Nanobody designs against a mannose-6-phosphate isomerase domain protein

The target was a mannose-6-phosphate isomerase type II C-terminal domain-containing protein from the Parcubacteria group.

Target sequence: MEHEIKKETRPWGEFVQYVFNEKCTVKIITVKKGEELSLQSHENRDELWVAIDNDLKVELDGREIFPKREDIVFIPRKSKHRLSAPNKKGRILEVSFGDFDEKDEIRYEDKYGRK

Starting nanobody: QVQLQESGGGLVQAGGSLTLSCAVSGLTISFVTMGWFRQAPGKEREFVAAIVGIGGSTYYTDSVKGRFTISRDNAKNTVFLQMNSLKPEDTAVYYCAADALASKYPSTNPNEYNYWGQGTQVTVSS

In silico complex, binder last:
Amino acid sequence: MEHEIKKETRPWGEFVQYVFNEKCTVKIITVKKGEELSLQSHENRDELWVAIDNDLKVELDGREIFPKREDIVFIPRKSKHRLSAPNKKGRILEVSFGDFDEKDEIRYEDKYGRK
Amino acid sequence: QVQLQESGGGLVQAGGSLTLSCAVSGLTISFVTMGWFRQAPGKEREFVAAIVGIGGSTYYTDSVKGRFTISRDNAKNTVFLQMNSLKPEDTAVYYCAADALASKYPSTNPNEYNYWGQGTQVTVSS
């Protein structure tokens, strides 16, 4: 199935379509100032991370990414990634494609001792 | 694993044309910024062209505008660089790259791109 992010202009404004008629799980993740998620990967799903706020940091396969509001970071399956908010509280909208399985998670580092 | 594989390089006479292809696996090209970079002997890797995931807009370095066209086939997960009116100064190793960050405008800095192919040689003779 072809996946495409579409941006369309209308007389009233515009929209960006992230997903079209596909099974997915969508959530907003809020990270407190100075906090971080686990460094993790998932075997069987890809994700899109849409920055709601500025000043987030994304680690992806050893590279640091600093998205601005409305930027998108693609998280491929099997890739090591971590979201953090080093300077202030921040939010990301997460689109997980297909069936979401919480057991499909490998944690490599966890500041809070979870594994 | 994300893998990018370039093909289509070769030797061509000035004024000629080549089409480069980049087959991608492990990453959906329509969600990211895909770019072409090139490196001539003794020079730094430089930006050639990009196609952004959001909206599919294309961008080119000045020296190739009007001669090169970047495109993609999302169904085949493949990116192309059509190179027309080739000049000897276009001689380089051409690299396909992917930037997992999809912004309104593509980065022209190679250090911003997460994933890279191994490159394909393009040689333009006089």

The starting nanobody sat against the target's strands and neighbouring loops. In CDR1, Phe31 nestled among target His3, Ile5, Leu48, Phe74 and Phe97, while Leu27 and Val32 also met Phe74. CDR2's Ile54 rested on target Ile5, Lys7 and Ile72. In CDR3, Ala100 and Ala102 made backbone-to-backbone hydrogen bonds with target Phe74 and Ile72, respectively.

All structures and outcomes here were computed, and no affinity was measured. Numbering runs sequentially along each chain, without an antibody scheme. Each step made swaps in the best nanobody so far, called the parent.

Step 1. S30Y+S103P replaced serines that hydrogen-bonded to the target, Ser30 to the His3 backbone and Ser103 to Asp71. The pair was predicted to be strongly deleterious, and the parent stayed. No reliable binding position emerged. Proline lacks a hydroxyl and restricts the backbone, but either swap could have been responsible.

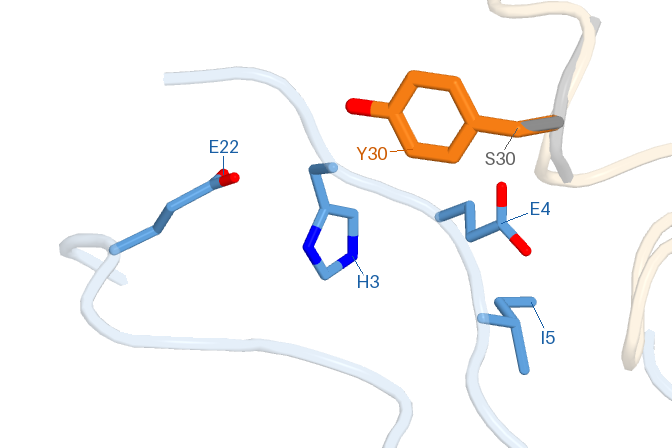
S30Y near target His3, Glu4, Ile5 and Glu22, with the old side chain gray, the new one orange and target residues blue. Dashes in these pictures mark polar contacts in a single prediction; some don't hold up in repeat predictions, and the text doesn't count them.

Step 2. L101F+S103G changed Leu101, which lay against target Ile65, Pro67 and Asp71, and the serine bonded to Asp71. The result was a predicted loss and was dropped. Phe101 kept the leucine's partners, whereas Gly103 only grazed Asp71, making the missing hydrogen bond a plausible cause.

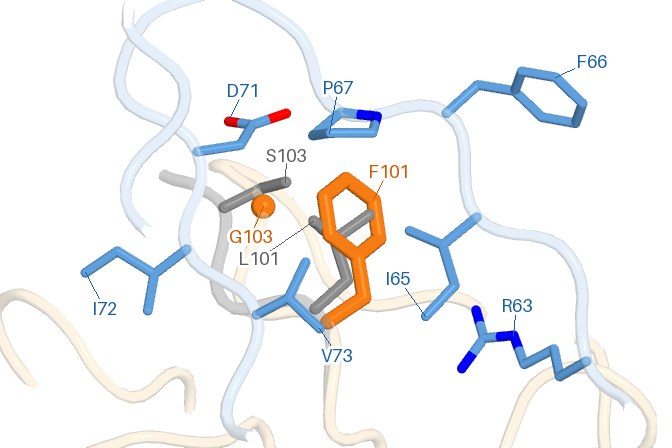
L101F+S103G near target Ile65, Pro67 and Asp71.

Step 3. D99P+Y115R altered Asp99, which had no stable target contact, and Tyr115, which hydrogen-bonded to target Asp61. This design was predicted to bind far worse and was discarded. It could not be placed with confidence. Proline may have distorted CDR3, or arginine may have been a poor substitute for the ring.

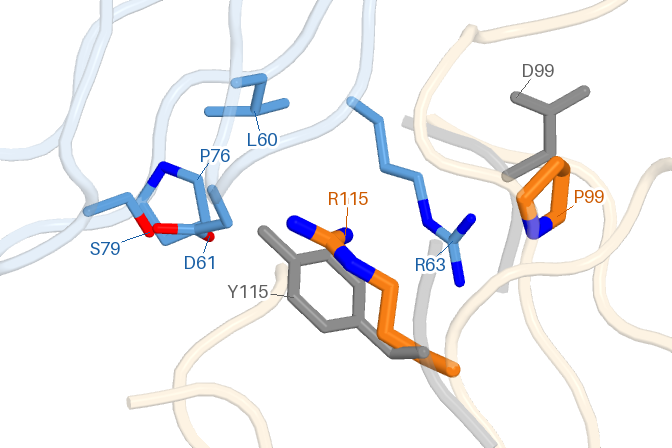
D99P+Y115R near target Leu60, Asp61 and Arg63.

Step 4. F31W+L101G changed the ring seated among target Ile5, Leu48, Phe74 and Phe97, and the leucine against target Ile65 and Pro67. A large predicted loss left the parent in place. The complex was too uncertain to interpret, though tryptophan could have crowded one hydrophobic patch while glycine uncovered the other.

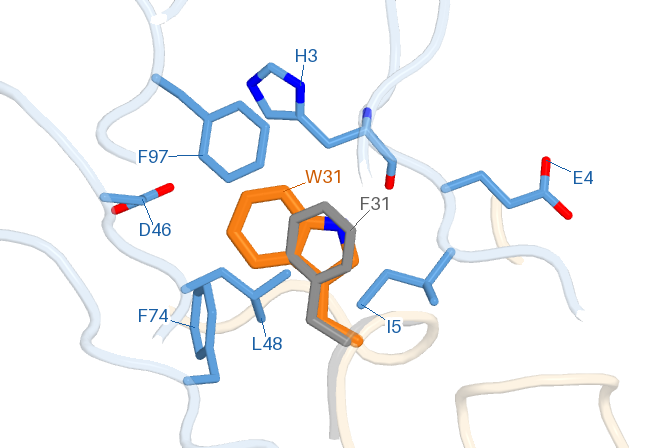
F31W among target His3, Ile5, Leu48, Phe74 and Phe97.

Step 5. L27E put an acid in place of the CDR1 leucine touching target Phe74. It was predicted to be very harmful and was rejected. The model offered no dependable docking, perhaps because holding a charge against an aromatic face costs it favorable contact with water.

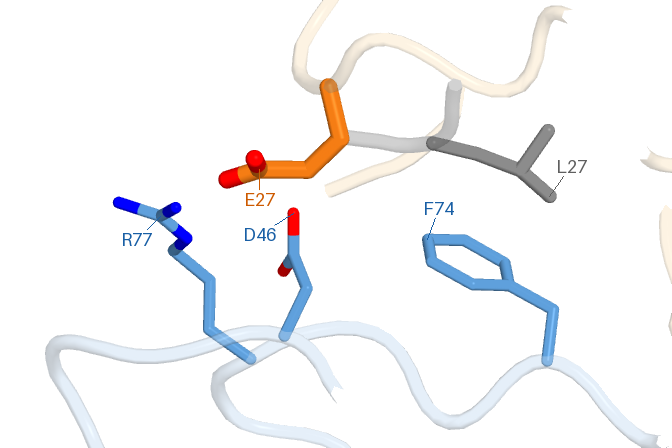
L27E near target Asp46, Phe74 and Arg77.

Step 6. T28Y+Y113D changed two peripheral residues: Thr28 brushed target His3, Asp46 and Phe74, and Tyr113 brushed target Arg63. The pair was expected to reduce affinity and was not kept. Both replacements made only glancing contacts, which left the loss unexplained.

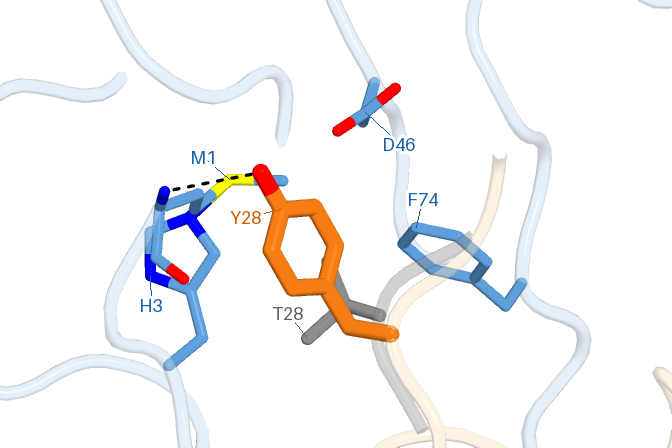
T28Y near target Met1, His3, Asp46 and Phe74.

Step 7. L27F+E112Q replaced the leucine on target Phe74 and a glutamate that skimmed target Arg63. The predicted effect was neutral, so the parent remained. Phe27 still met Phe74, while Gln112 had no lasting contact. Position 27 seemed to care more about hydrophobic character than exact shape.

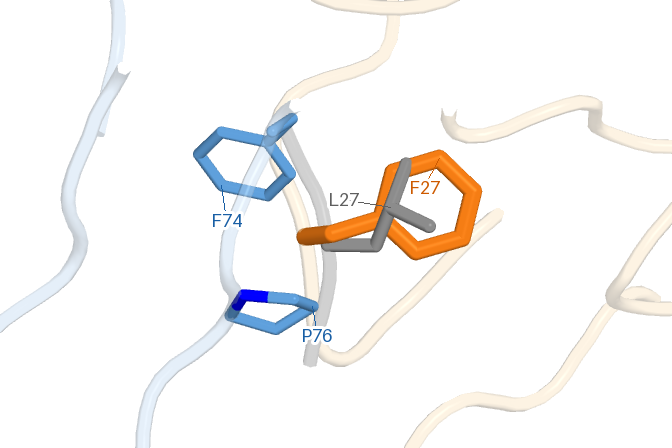
L27F near target Phe74 and Pro76.

Step 8. S30Y alone replaced the serine that bonded to the target's His3 backbone and touched Glu4. It was predicted to be harmless but was not adopted. Tyr30 spread along the target's first residues and bonded to the Met1 backbone instead. This tolerance pointed to S103P as the likely problem in step 1.

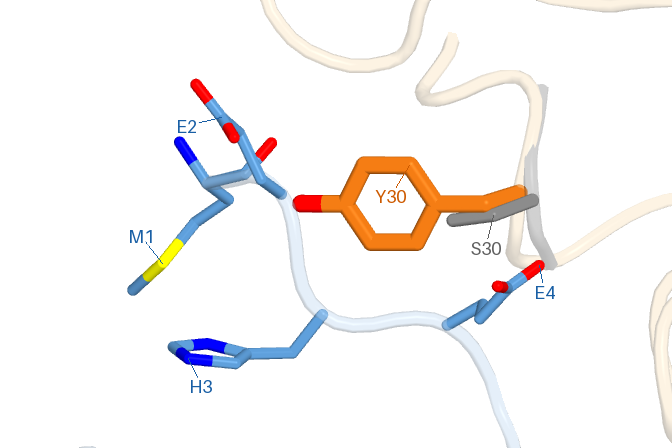
S30Y beside target Met1, Glu2, His3 and Glu4.

Step 9. D99L exchanged a CDR3 aspartate that had no persistent target partner. Predicted binding was essentially unchanged, as was the parent. Leu99 found no partner either, suggesting that this side chain contributed little directly.

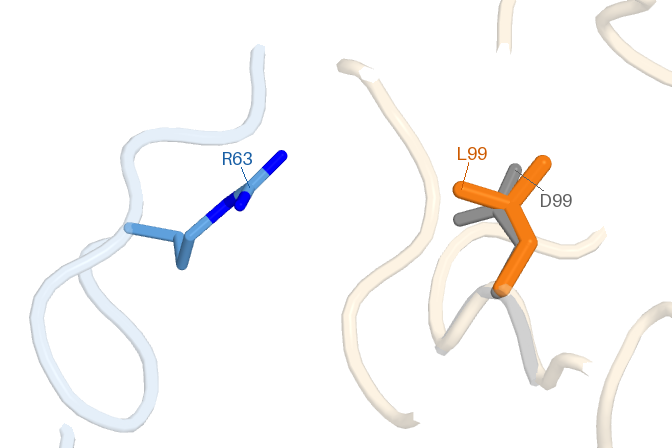
D99L with target Arg63.

Step 10. G53P replaced a CDR2 glycine that lightly touched target Ile5. The swap was predicted to be beneficial and became the new parent. Pro53 rested against target Ile72, as the nanobody's Ala102 now did too. The ring probably supplied nonpolar surface beside that isoleucine and may also have stiffened the loop.

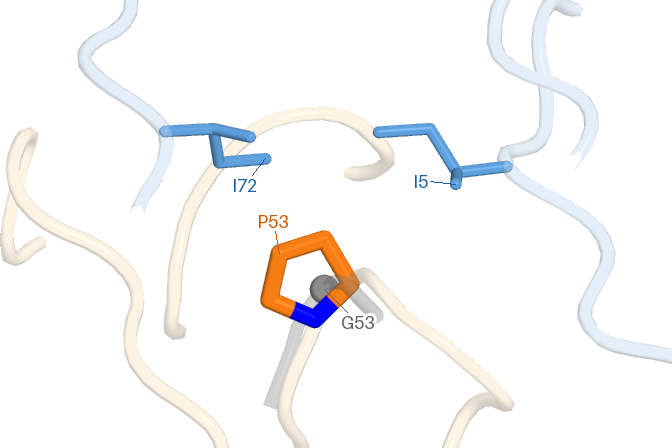
G53P near target Ile5 and Ile72.

Step 11. S103T+N114D changed the serine bonded to target Asp71 and an asparagine lying against target Arg63. The variant was predicted to bind worse and was set aside. Asp114 formed a salt bridge with Arg63, but Thr103 touched Asp71 without a hydrogen bond. That loss may have outweighed an exposed charge pair.

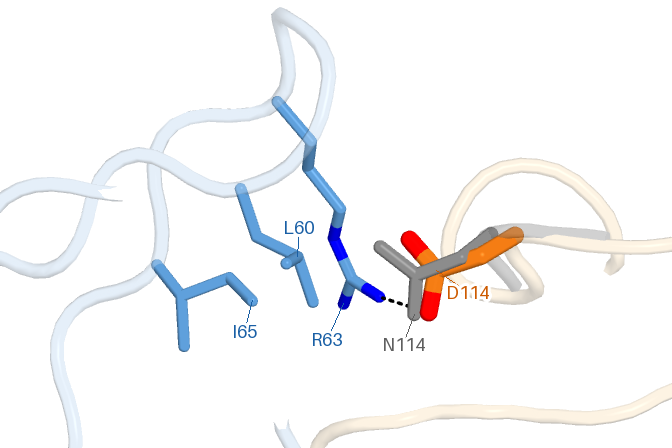
N114D near target Leu60, Arg63 and Ile65.

Step 12. S30N+N114Q altered the serine bonded to the target's His3 backbone and the asparagine on target Arg63. The pair was predicted to be neutral and was not carried forward. Both interactions survived, as might be expected of conservative polar swaps. A new salt bridge between nanobody Arg72 and target Glu4 brought no evident benefit.

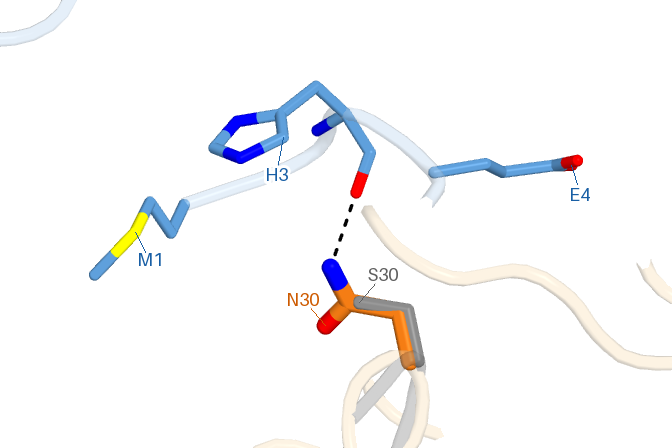
S30N near target Met1, His3 and Glu4.

Step 13. L27E, now in the Pro53 parent, replaced the leucine against target Phe74. It was expected to reduce affinity sharply and was discarded. Glu27 made only faint contact with target Phe74 and Pro76, again suggesting that this surface preferred a hydrophobic partner.

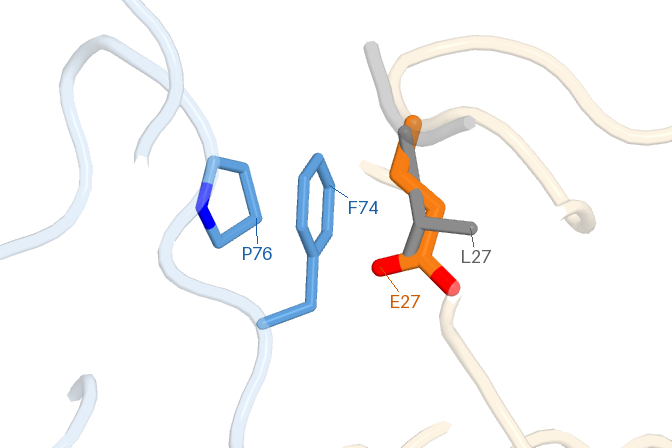
L27E near target Phe74 and Pro76.

Step 14. E112D shortened a glutamate that, in this parent, engaged target Arg63 through a salt bridge and a backbone hydrogen bond. The prediction showed no real change, and the parent was retained. Asp112 scarcely reached Arg63, so those interactions appeared dispensable.

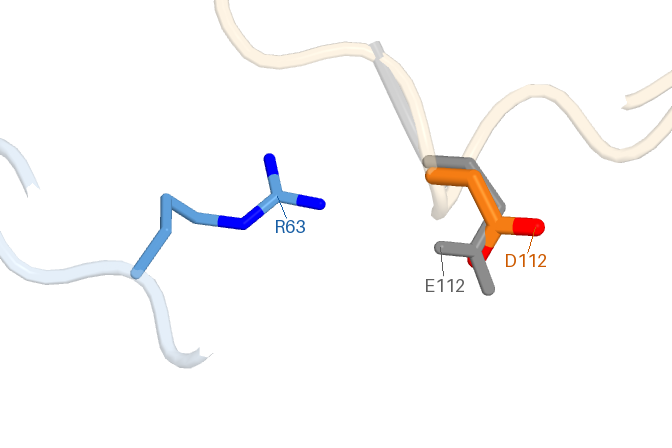
E112D beside target Arg63.

Step 15. F31Y+A102S added hydroxyls to the ring in the target's Ile5, Leu48, Phe74 and Phe97 patch and to the alanine paired with target Ile72. A predicted gain made this the parent. Both residues kept their contacts, and nanobody Arg72 formed a salt bridge with target Glu4. That bridge had not helped in step 12, so the contacts did not explain the gain, and neither swap could be credited alone.

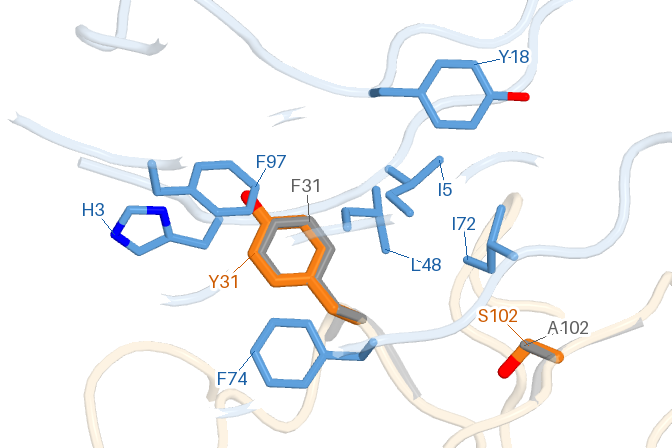
F31Y+A102S near target His3, Ile5, Leu48, Ile72, Phe74 and Phe97.

Step 16. G55Y+S102N enlarged a glycine that grazed target Ile5 and Lys7, and the serine against target Ile72. The pair was predicted to be deleterious and was dropped. Tyr55 only skimmed target Lys7 and Glu70. Asn102 kept the backbone bond, but both it and Pro53 lost their close fit against Ile72, possibly because the added bulk shifted the loops.

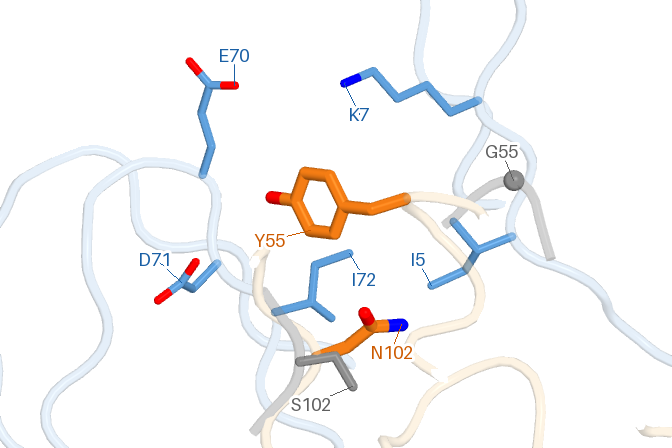
G55Y+S102N near target Ile5, Lys7, Glu70 and Ile72.

Step 17. D99L+A100L replaced the unengaged aspartate and the alanine whose backbone bonded to target Phe74. The pair was expected to enhance affinity and became the parent. Leu100 preserved that bond and reached target Leu60, Phe74 and Pro76, the last of which lost contact with nanobody Val2. Leu99 still had no steady partner and had been neutral in an earlier parent, so Leu100's hydrophobic fit was the likelier cause.

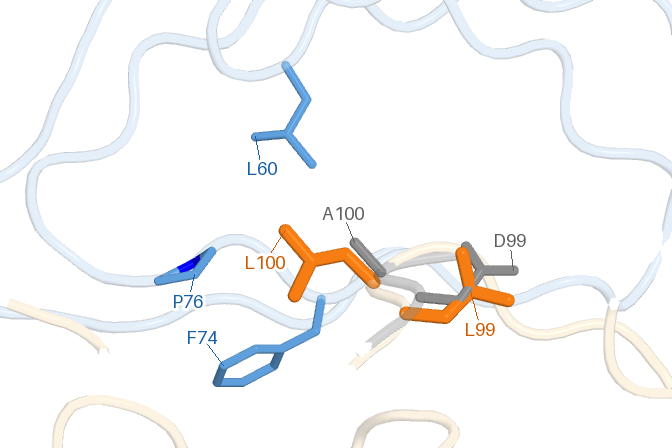
D99L+A100L near target Leu60, Phe74 and Pro76.

Step 18. L100I+L101M changed Leu100, against target Leu60, Phe74 and Pro76, and Leu101, against target Ile65, Pro67 and Asp71. Predicted binding worsened, and the parent stood. Ile100 kept the backbone bond and Leu60 but traded side-chain contact with Phe74 and Pro76 for Ile65, while Met101 traded Asp71 for target Val73. Both remained hydrophobic, so shape probably mattered.

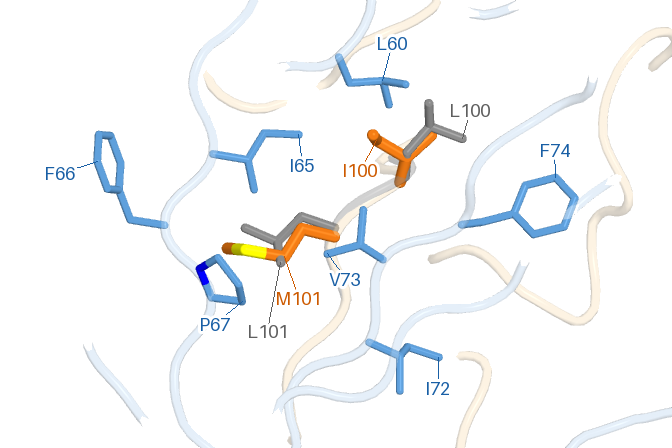
L100I+L101M near target Leu60, Ile65, Pro67, Val73 and Phe74.

The best design came from step 17 and carried F31Y+G53P+D99L+A100L+A102S. It was predicted to bind far better than the start, with a confidently modelled interface in which Tyr31 also hydrogen-bonded to target His3.

Final nanobody: QVQLQESGGGLVQAGGSLTLSCAVSGLTISYVTMGWFRQAPGKEREFVAAIVPIGGSTYYTDSVKGRFTISRDNAKNTVFLQMNSLKPEDTAVYYCAALLLSSKYPSTNPNEYNYWGQGTQVTVSS

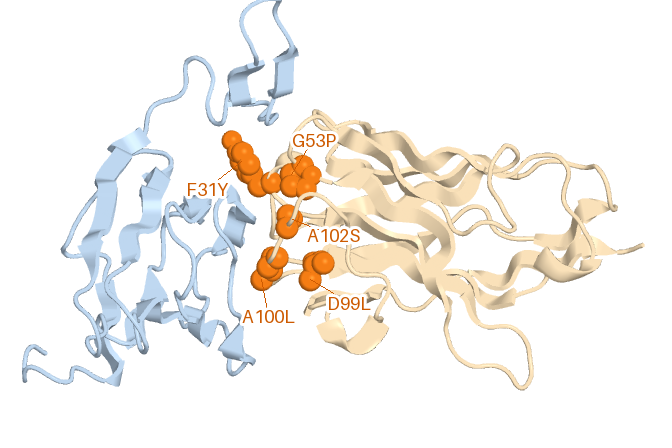
The final complex, with the target pale blue, the nanobody pale orange and side chains that differ from the start as orange spheres.

Overall, the predictions favored hydrophobic cover around target Phe74 and Ile72, supported by CDR3 backbone bonds to both. On the nanobody, this meant tyrosine or phenylalanine at 31, proline at 53 beside Ile54, leucines at 100 and 101, and a small residue at 102. Position 27 accepted leucine or phenylalanine, and Ser103 appeared worth keeping for its bond to target Asp71. Positions 30 and 112 were tolerant, and salt bridges to target Arg63 showed no clear predicted benefit.

The predictions argued most clearly against glutamate at 27. With less certainty, because these swaps came in pairs, they also disfavored replacing Ser103, proline at 99, arginine at 115, tryptophan at 31, glycine at 101 and extra bulk at 55 or 102.